A tyrosine one residue from the end of the target chain stood out in this binding site, with a stretch of loops and a helix rich in charged residues completing the surface. The target was a DNA repair protein from Bacillota, and the binder was a 92-residue minibinder. All structures and effects on binding were computed, and none was measured.

Target sequence: MKENQKKQPAKRIQLVDVVLERKGSQLFSGRRVRSPEDAANIIRDFIGDSDRERFVVLGMSTKNEPQVIQVVHTGSINASIVHPRDVMKALILANCASCVVGHNHPSNDVTPSPEDIDVTERLVEAGKILGIDVLDHVILSSNTFLSFKEKGYM

Starting binder sequence: QEFYLTREEYRKIGPKPYFEQRMEWKVKALAELFAEMAEAAKIDDPEERERKIQELQQEVKIVLRSMYRLKRDYPERLPESAEEEEEEGEEQ

In silico complex, binder last:
Amino acid sequence: MKENQKKQPAKRIQLVDVVLERKGSQLFSGRRVRSPEDAANIIRDFIGDSDRERFVVLGMSTKNEPQVIQVVHTGSINASIVHPRDVMKALILANCASCVVGHNHPSNDVTPSPEDIDVTERLVEAGKILGIDVLDHVILSSNTFLSFKEKGYM
Amino acid sequence: QEFYLTREEYRKIGPKPYFEQRMEWKVKALAELFAEMAEAAKIDDPEERERKIQELQQEVKIVLRSMYRLKRDYPERLPESAEEEEEEGEEQ
Repeated sequence: MKENQKKQPAKRIQLVDVVLERKGSQLFSGRRVRSPEDAANIIRDFIGDSDRERFVVLGMSTKNEPQVIQVVHTGSINASIVHPRDVMKALILANCASCVVGHNHPSNDVTPSPEDIDVTERLVEAGKILGIDVLDHVILSSNTFLSFKEKGYM
Repeated sequence: QEFYLTREEYRKIGPKPYFEQRMEWKVKALAELFAEMAEAAKIDDPEERERKIQELQQEVKIVLRSMYRLKRDYPERLPESAEEEEEEGEEQ
């Protein structure tokens, strides 16, 4: 009888690559993201009409030119759900130098929640460690926005 | 000032002027909030007055925390002003 029982097996080390999967593109009429309004317009156009909150990261080059944009989370925003590892993952792979994060409030009240404040603080600290500057957090409505940087919150 | 700085622009400015500009912006934001609190104190309805003042107090706390972090991070944890290594062979 063939007893094919393993002795204590050797451990396998996985050989991996890490890549970004492109999902399409969005036209940006400018060259550089210079202001909260620029970032808000790009992110609002990306989100489109949504009756749910969507948390988005816009990654940029050293010249503040848009490189990648991604929906990180759809639904209620809080620090345990919008985690720095998930926000920064695409930015690291795309070799971004900086980013702006943003999300919409379907209510059209752009006042930040306590969770929005907490998430932002965590992301700024993560960006300092990773060398990916978190330049701003914009909260969007259908026709206006609030910038944490403009308000002095960050 | 209102515009997002590029990495190159930050390097040219350096950590001290950057810190001073950011801090000045936050001081102006605080001054505006205190002025708004003074106006809120004139609201006739006591419930509306208290609600507005509490909202403004929360904003003050947020700005003060941001100022503390900026001071904590200066200069060692602000973006580097030193030359980056050119691993990709690109220049500005």

Each step changed the binder and was compared with the working design, the best obtained up to that point.

## Step 1

Thr6Asp/Arg22Gln/Ile62Leu was predicted to boost binding and became the working design. In the binder's N-terminal loop, Asp6 stayed against target Lys63 and Asn64 and took over a salt bridge to target Arg32 from binder Glu9. In helix 2, Gln22 replaced a like-charge approach to target Lys149 with a hydrogen bond, giving up one to the target Met154 backbone. Leu62, in helix 3, touched target Ile117 and Tyr153 as isoleucine had. Better charge matching may have helped, but no change was tested alone.

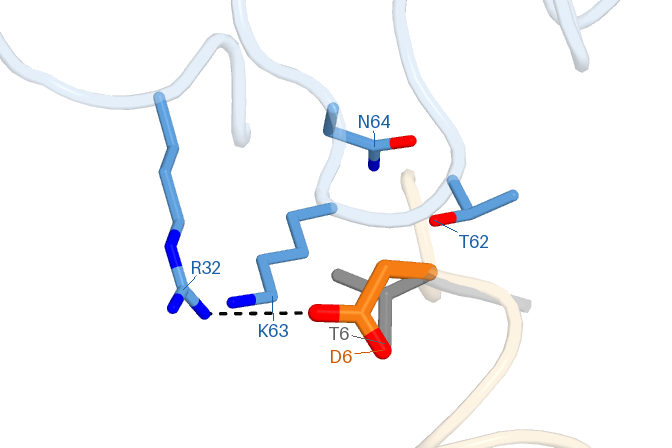
Thr6Asp is shown with target Arg32, Thr62, Lys63 and Asn64, with the old side chain gray, the new one orange and target residues blue. Throughout, dashed lines are the polar contacts of just the one model drawn; some don't hold up in repeat predictions, and the text doesn't count them.

## Step 2

Arg7Leu, in helix 1, left predicted binding about the same and was not kept. Arginine had formed a salt bridge with target Asp133 and hydrogen bonds to the target Ala97 and Gly131 backbones. Leucine lost these but retained the backbone hydrogen bond and side-chain contact with target Thr62, suggesting that arginine's charged tip was dispensable here.

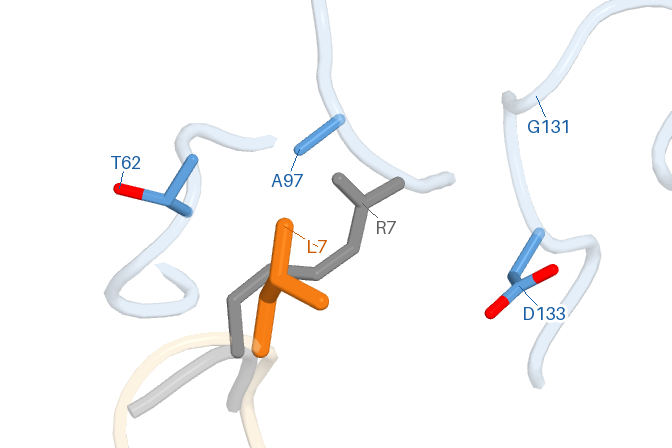
Arg7Leu is shown with target Thr62, Ala97, Gly131 and Asp133.

## Step 3

Tyr4Ser was predicted to diminish binding sharply, and the binder could no longer be placed reliably. The tyrosine had nestled against target Val33 through Pro36, Val100 and Leu135, and had hydrogen-bonded to target Asp136. Serine was probably too small to fill this largely nonpolar pocket.

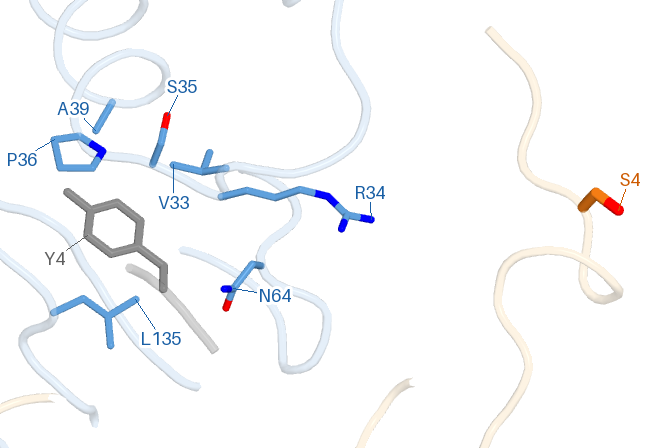
Tyr4Ser is overlaid on the earlier pose with target Val33, Arg34, Ser35, Pro36, Asn64 and Leu135.

## Step 4

With Phe3Glu/Arg7Phe/Glu32Asp, predicted binding was greatly diminished and the pose became uncertain. Binder Phe3 had rested on target Pro36, Lys149 and Glu150, where glutamate would substitute a negative charge for a flat ring. Phe7 removed the group that paired with target Asp133, while binder Glu32, in helix 2, had no stable contact to lose. Their contributions could not be separated.

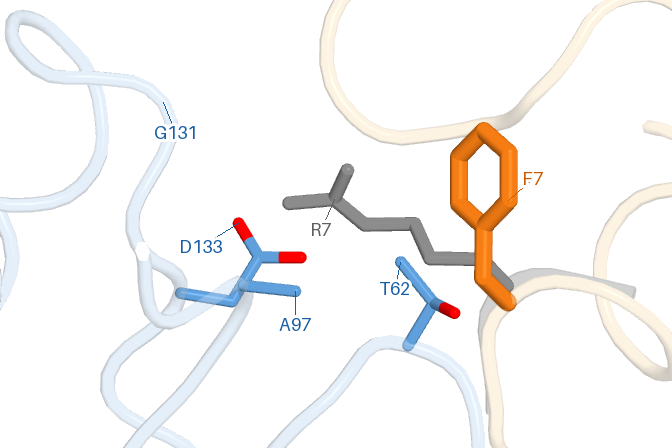
Arg7Phe is shown with target Thr62, Ala97, Gly131 and Asp133.

## Step 5

Gln1Gly/Trp25Tyr/Gln58Met was predicted to diminish binding severely, leaving no dependable binding mode. Binder Gln1 had only grazed target Arg34 through Glu37, and neither Trp25 in helix 2 nor Gln58 in helix 3 touched the target consistently in the working design. The contacts did not explain the loss.

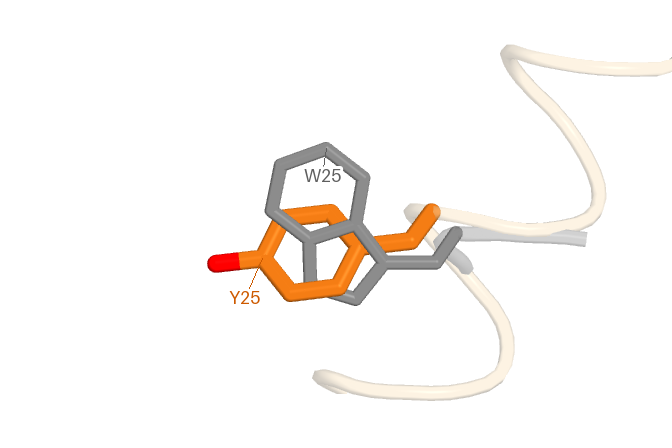
Trp25Tyr is overlaid on the earlier pose, with no target residue near enough to draw.

## Step 6

For Gln1Glu/Glu9Arg/Val63Ser, the prediction was greatly diminished binding. Binder positions 1 and 9 lost their faint contacts around target Arg34. In helix 3, Val63 had lain against target Gly152 and Tyr153, whereas serine merely brushed Gly152. Reduced nonpolar contact may have contributed, as may a positive Arg9 near the target's arginines.

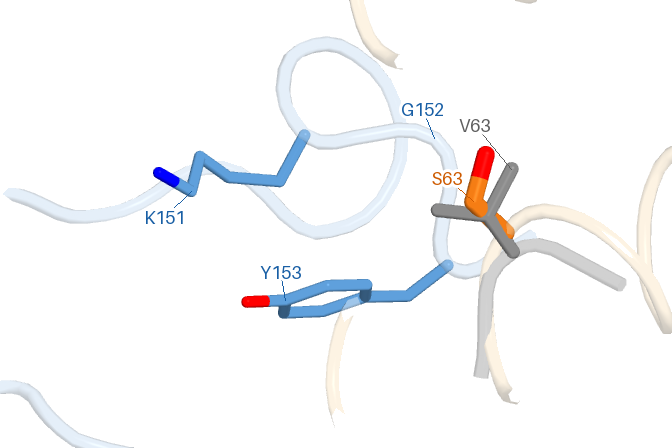
Val63Ser is shown with target Lys151, Gly152 and Tyr153.

## Step 7

Tyr4Phe/Val63Ser/Arg69Val was predicted to diminish binding steeply, and no reliable complex emerged. Phe4 lacked the hydroxyl for bonding to target Asp136, Ser63 offered less nonpolar surface to target Tyr153, and Val69, in helix 3, could not replace arginine's salt bridge with target Glu121. Any of these could have mattered.

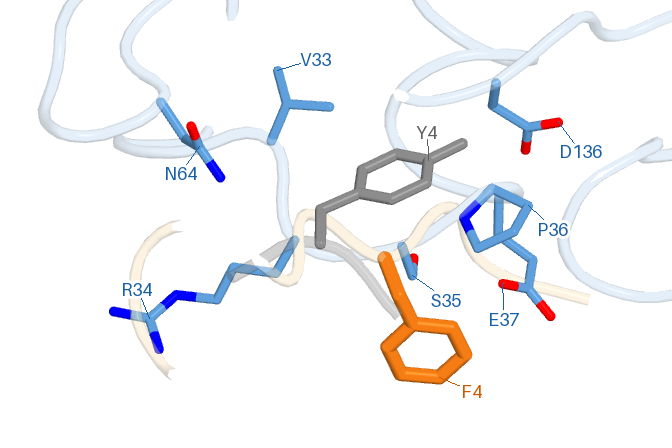
Tyr4Phe is overlaid on the earlier pose with target Val33 through Glu37, Asn64 and Asp136.

## Step 8

Phe3Tyr was predicted to boost binding and was carried forward. Like phenylalanine, Tyr3 lay against target Pro36, Lys149 and Glu150 and made a backbone hydrogen bond with target Arg34. Farther away, binder Glu59 gained a salt bridge to target Lys151. The added hydroxyl may have suited the ring's charged surroundings, but no new bond at position 3 explained the gain.

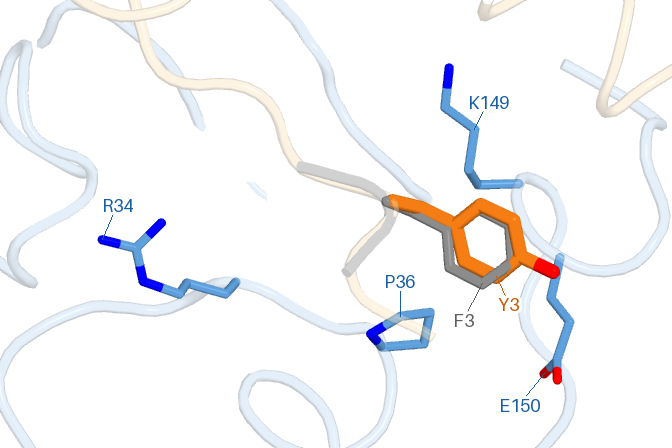
Phe3Tyr is shown with target Arg34, Pro36, Lys149 and Glu150.

## Step 9

Diminished binding was predicted for Gln1His/Glu9Arg/Arg72Lys. His1 remained as peripheral as glutamine. Reversing the charge at position 9 removed a salt bridge that the working design now made with target Arg34, and Lys72, in helix 3, did not maintain arginine's bridge to target Glu125. Either lost ion pair could have been responsible.

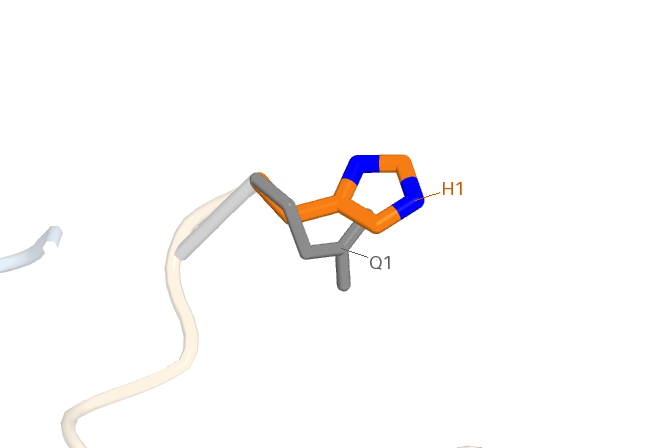
Gln1His is shown, with no target residue near enough to draw.

## Step 10

Ile13Met, in helix 1, was predicted to diminish binding substantially. Neither side chain made lasting contact with the target, yet binder Tyr3 and Tyr4 lost their backbone hydrogen bonds to target Arg34, and Asp6 lost its salt bridge to target Arg32. The branched isoleucine may have helped position the loop from within the binder.

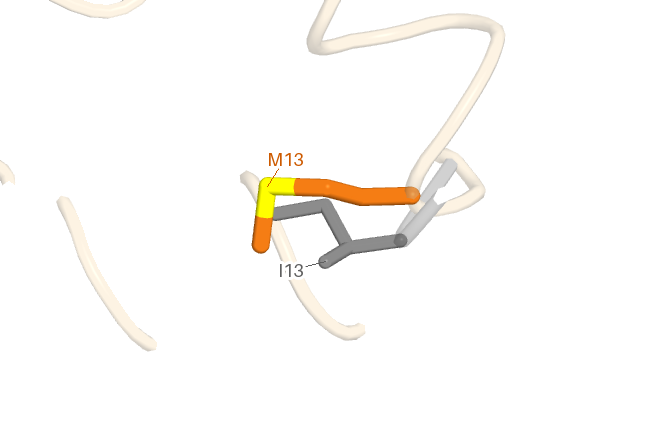
Ile13Met is shown, with no target residue near enough to draw.

## Step 11

Arg7Val/Glu59Ile/Arg69Tyr greatly diminished predicted binding. Val7 retained only the contacts with target Thr62, as leucine had. In helix 3, Ile59 still touched target Tyr153 but lost the hydrogen bond to it and the salt bridge to target Lys151. Tyr69 leaned on target Glu125, giving up arginine's bonds to Glu121 and the Tyr153 backbone. Since Arg7Leu had been tolerated, the helix 3 changes were the likelier cause.

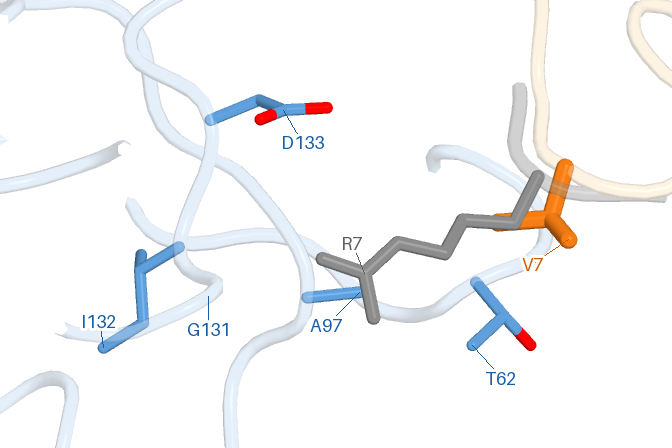
Arg7Val is shown with target Thr62, Ala97, Gly131, Ile132 and Asp133.

## Step 12

Tyr3Glu was predicted to diminish binding drastically, with the binder's position left unresolved. Glutamate removed the ring that had covered target Pro36 and Lys149 and could have placed a like charge beside target Glu150. Together with step 8, this suggested a preference for an aromatic side chain.

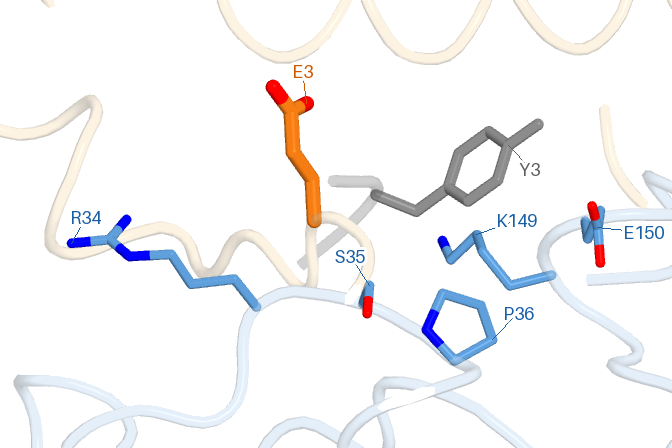
Tyr3Glu is overlaid on the earlier pose with target Arg34, Ser35, Pro36, Lys149 and Glu150.

## Step 13

Predicted binding was essentially unchanged by Ser66Ala, in helix 3, so serine was retained. Alanine lost the hydrogen bonds to the target Gly152 and Met154 backbones but still sat against target Tyr153 and Met154. The hydroxyl appeared to add little.

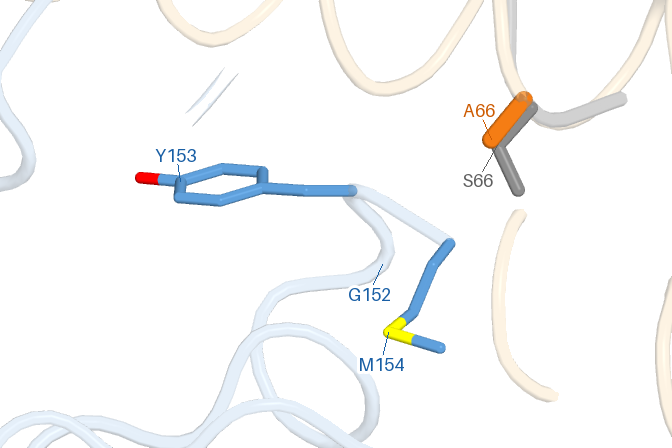
Ser66Ala is shown with target Gly152, Tyr153 and Met154.

## Step 14

Ser66His was predicted to diminish binding heavily and yielded no trustworthy pose. Serine had fitted closely against target Gly152 through Met154. Because alanine had been accepted, the bulk of the histidine ring was a more plausible cause than the missing hydroxyl.

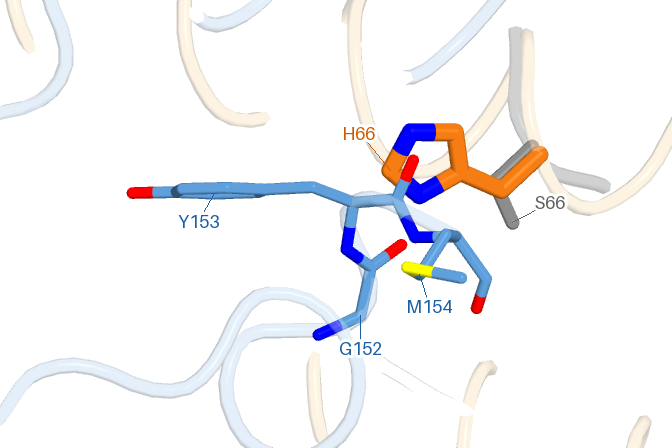
Ser66His is overlaid on the earlier pose with target Gly152, Tyr153 and Met154.

## Step 15

Asp6Tyr/Arg7Ala/Val63Ser was predicted to diminish binding markedly, and the complex could not be modelled with confidence. Tyr6 removed the charge paired with target Arg32, Ala7 shortened the side chain lying along target Thr62, and Ser63 again reduced the nonpolar surface facing target Tyr153. Every variant containing Val63Ser fared badly, but that change was never isolated.

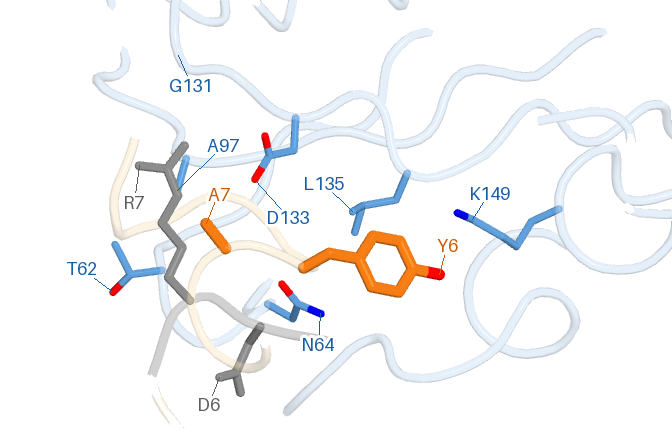
Asp6Tyr and Arg7Ala are overlaid on the earlier pose with target Thr62, Asn64, Ala97, Gly131, Asp133, Leu135 and Lys149.

## Final design and target preferences

The best design came from step 8 and carried Phe3Tyr/Thr6Asp/Arg22Gln/Ile62Leu. It was predicted to bind far better than the starting design, with a confidently modelled interface.

Final binder sequence: QEYYLDREEYRKIGPKPYFEQQMEWKVKALAELFAEMAEAAKIDDPEERERKIQELQQEVKLVLRSMYRLKRDYPERLPESAEEEEEEGEEQ

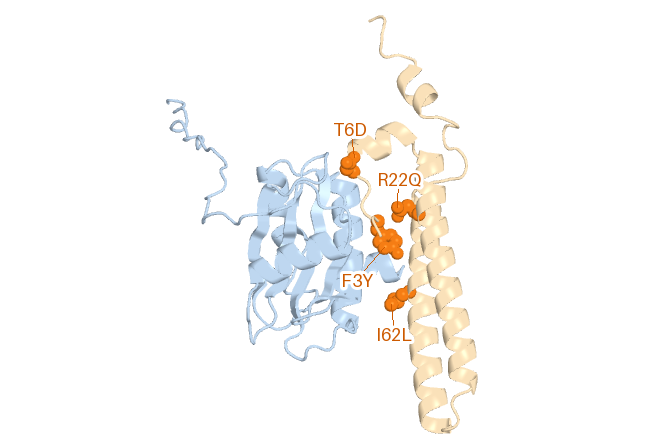
The final complex is shown with the target pale blue, the binder pale orange and side chains that differ from the start as orange spheres.

The predictions favored aromatic residues in the binder's N-terminal loop: tyrosine at position 3 over target Pro36, and tyrosine at position 4 in the pocket by target Val100, Leu135 and Asp136. Helix 3 needed a small residue at position 66, serine or alanine, against the target's C-terminus. Beside it, nonpolar Leu62 and Val63 covered target Tyr153.

On weaker evidence from combined changes, the predictions also favored complementary charges: acidic binder residues at 6, 9 and 59 facing target Arg32, Arg34 and Lys151, arginines at 69 and 72 facing target Glu121 and Glu125, and neutral glutamine at 22 beside target Lys149. Position 7 accepted leucine as well as arginine. The changes to avoid were glutamate at 3, a small side chain at 4, a bulky one at 66, methionine in place of Ile13 and, less certainly, serine at 63.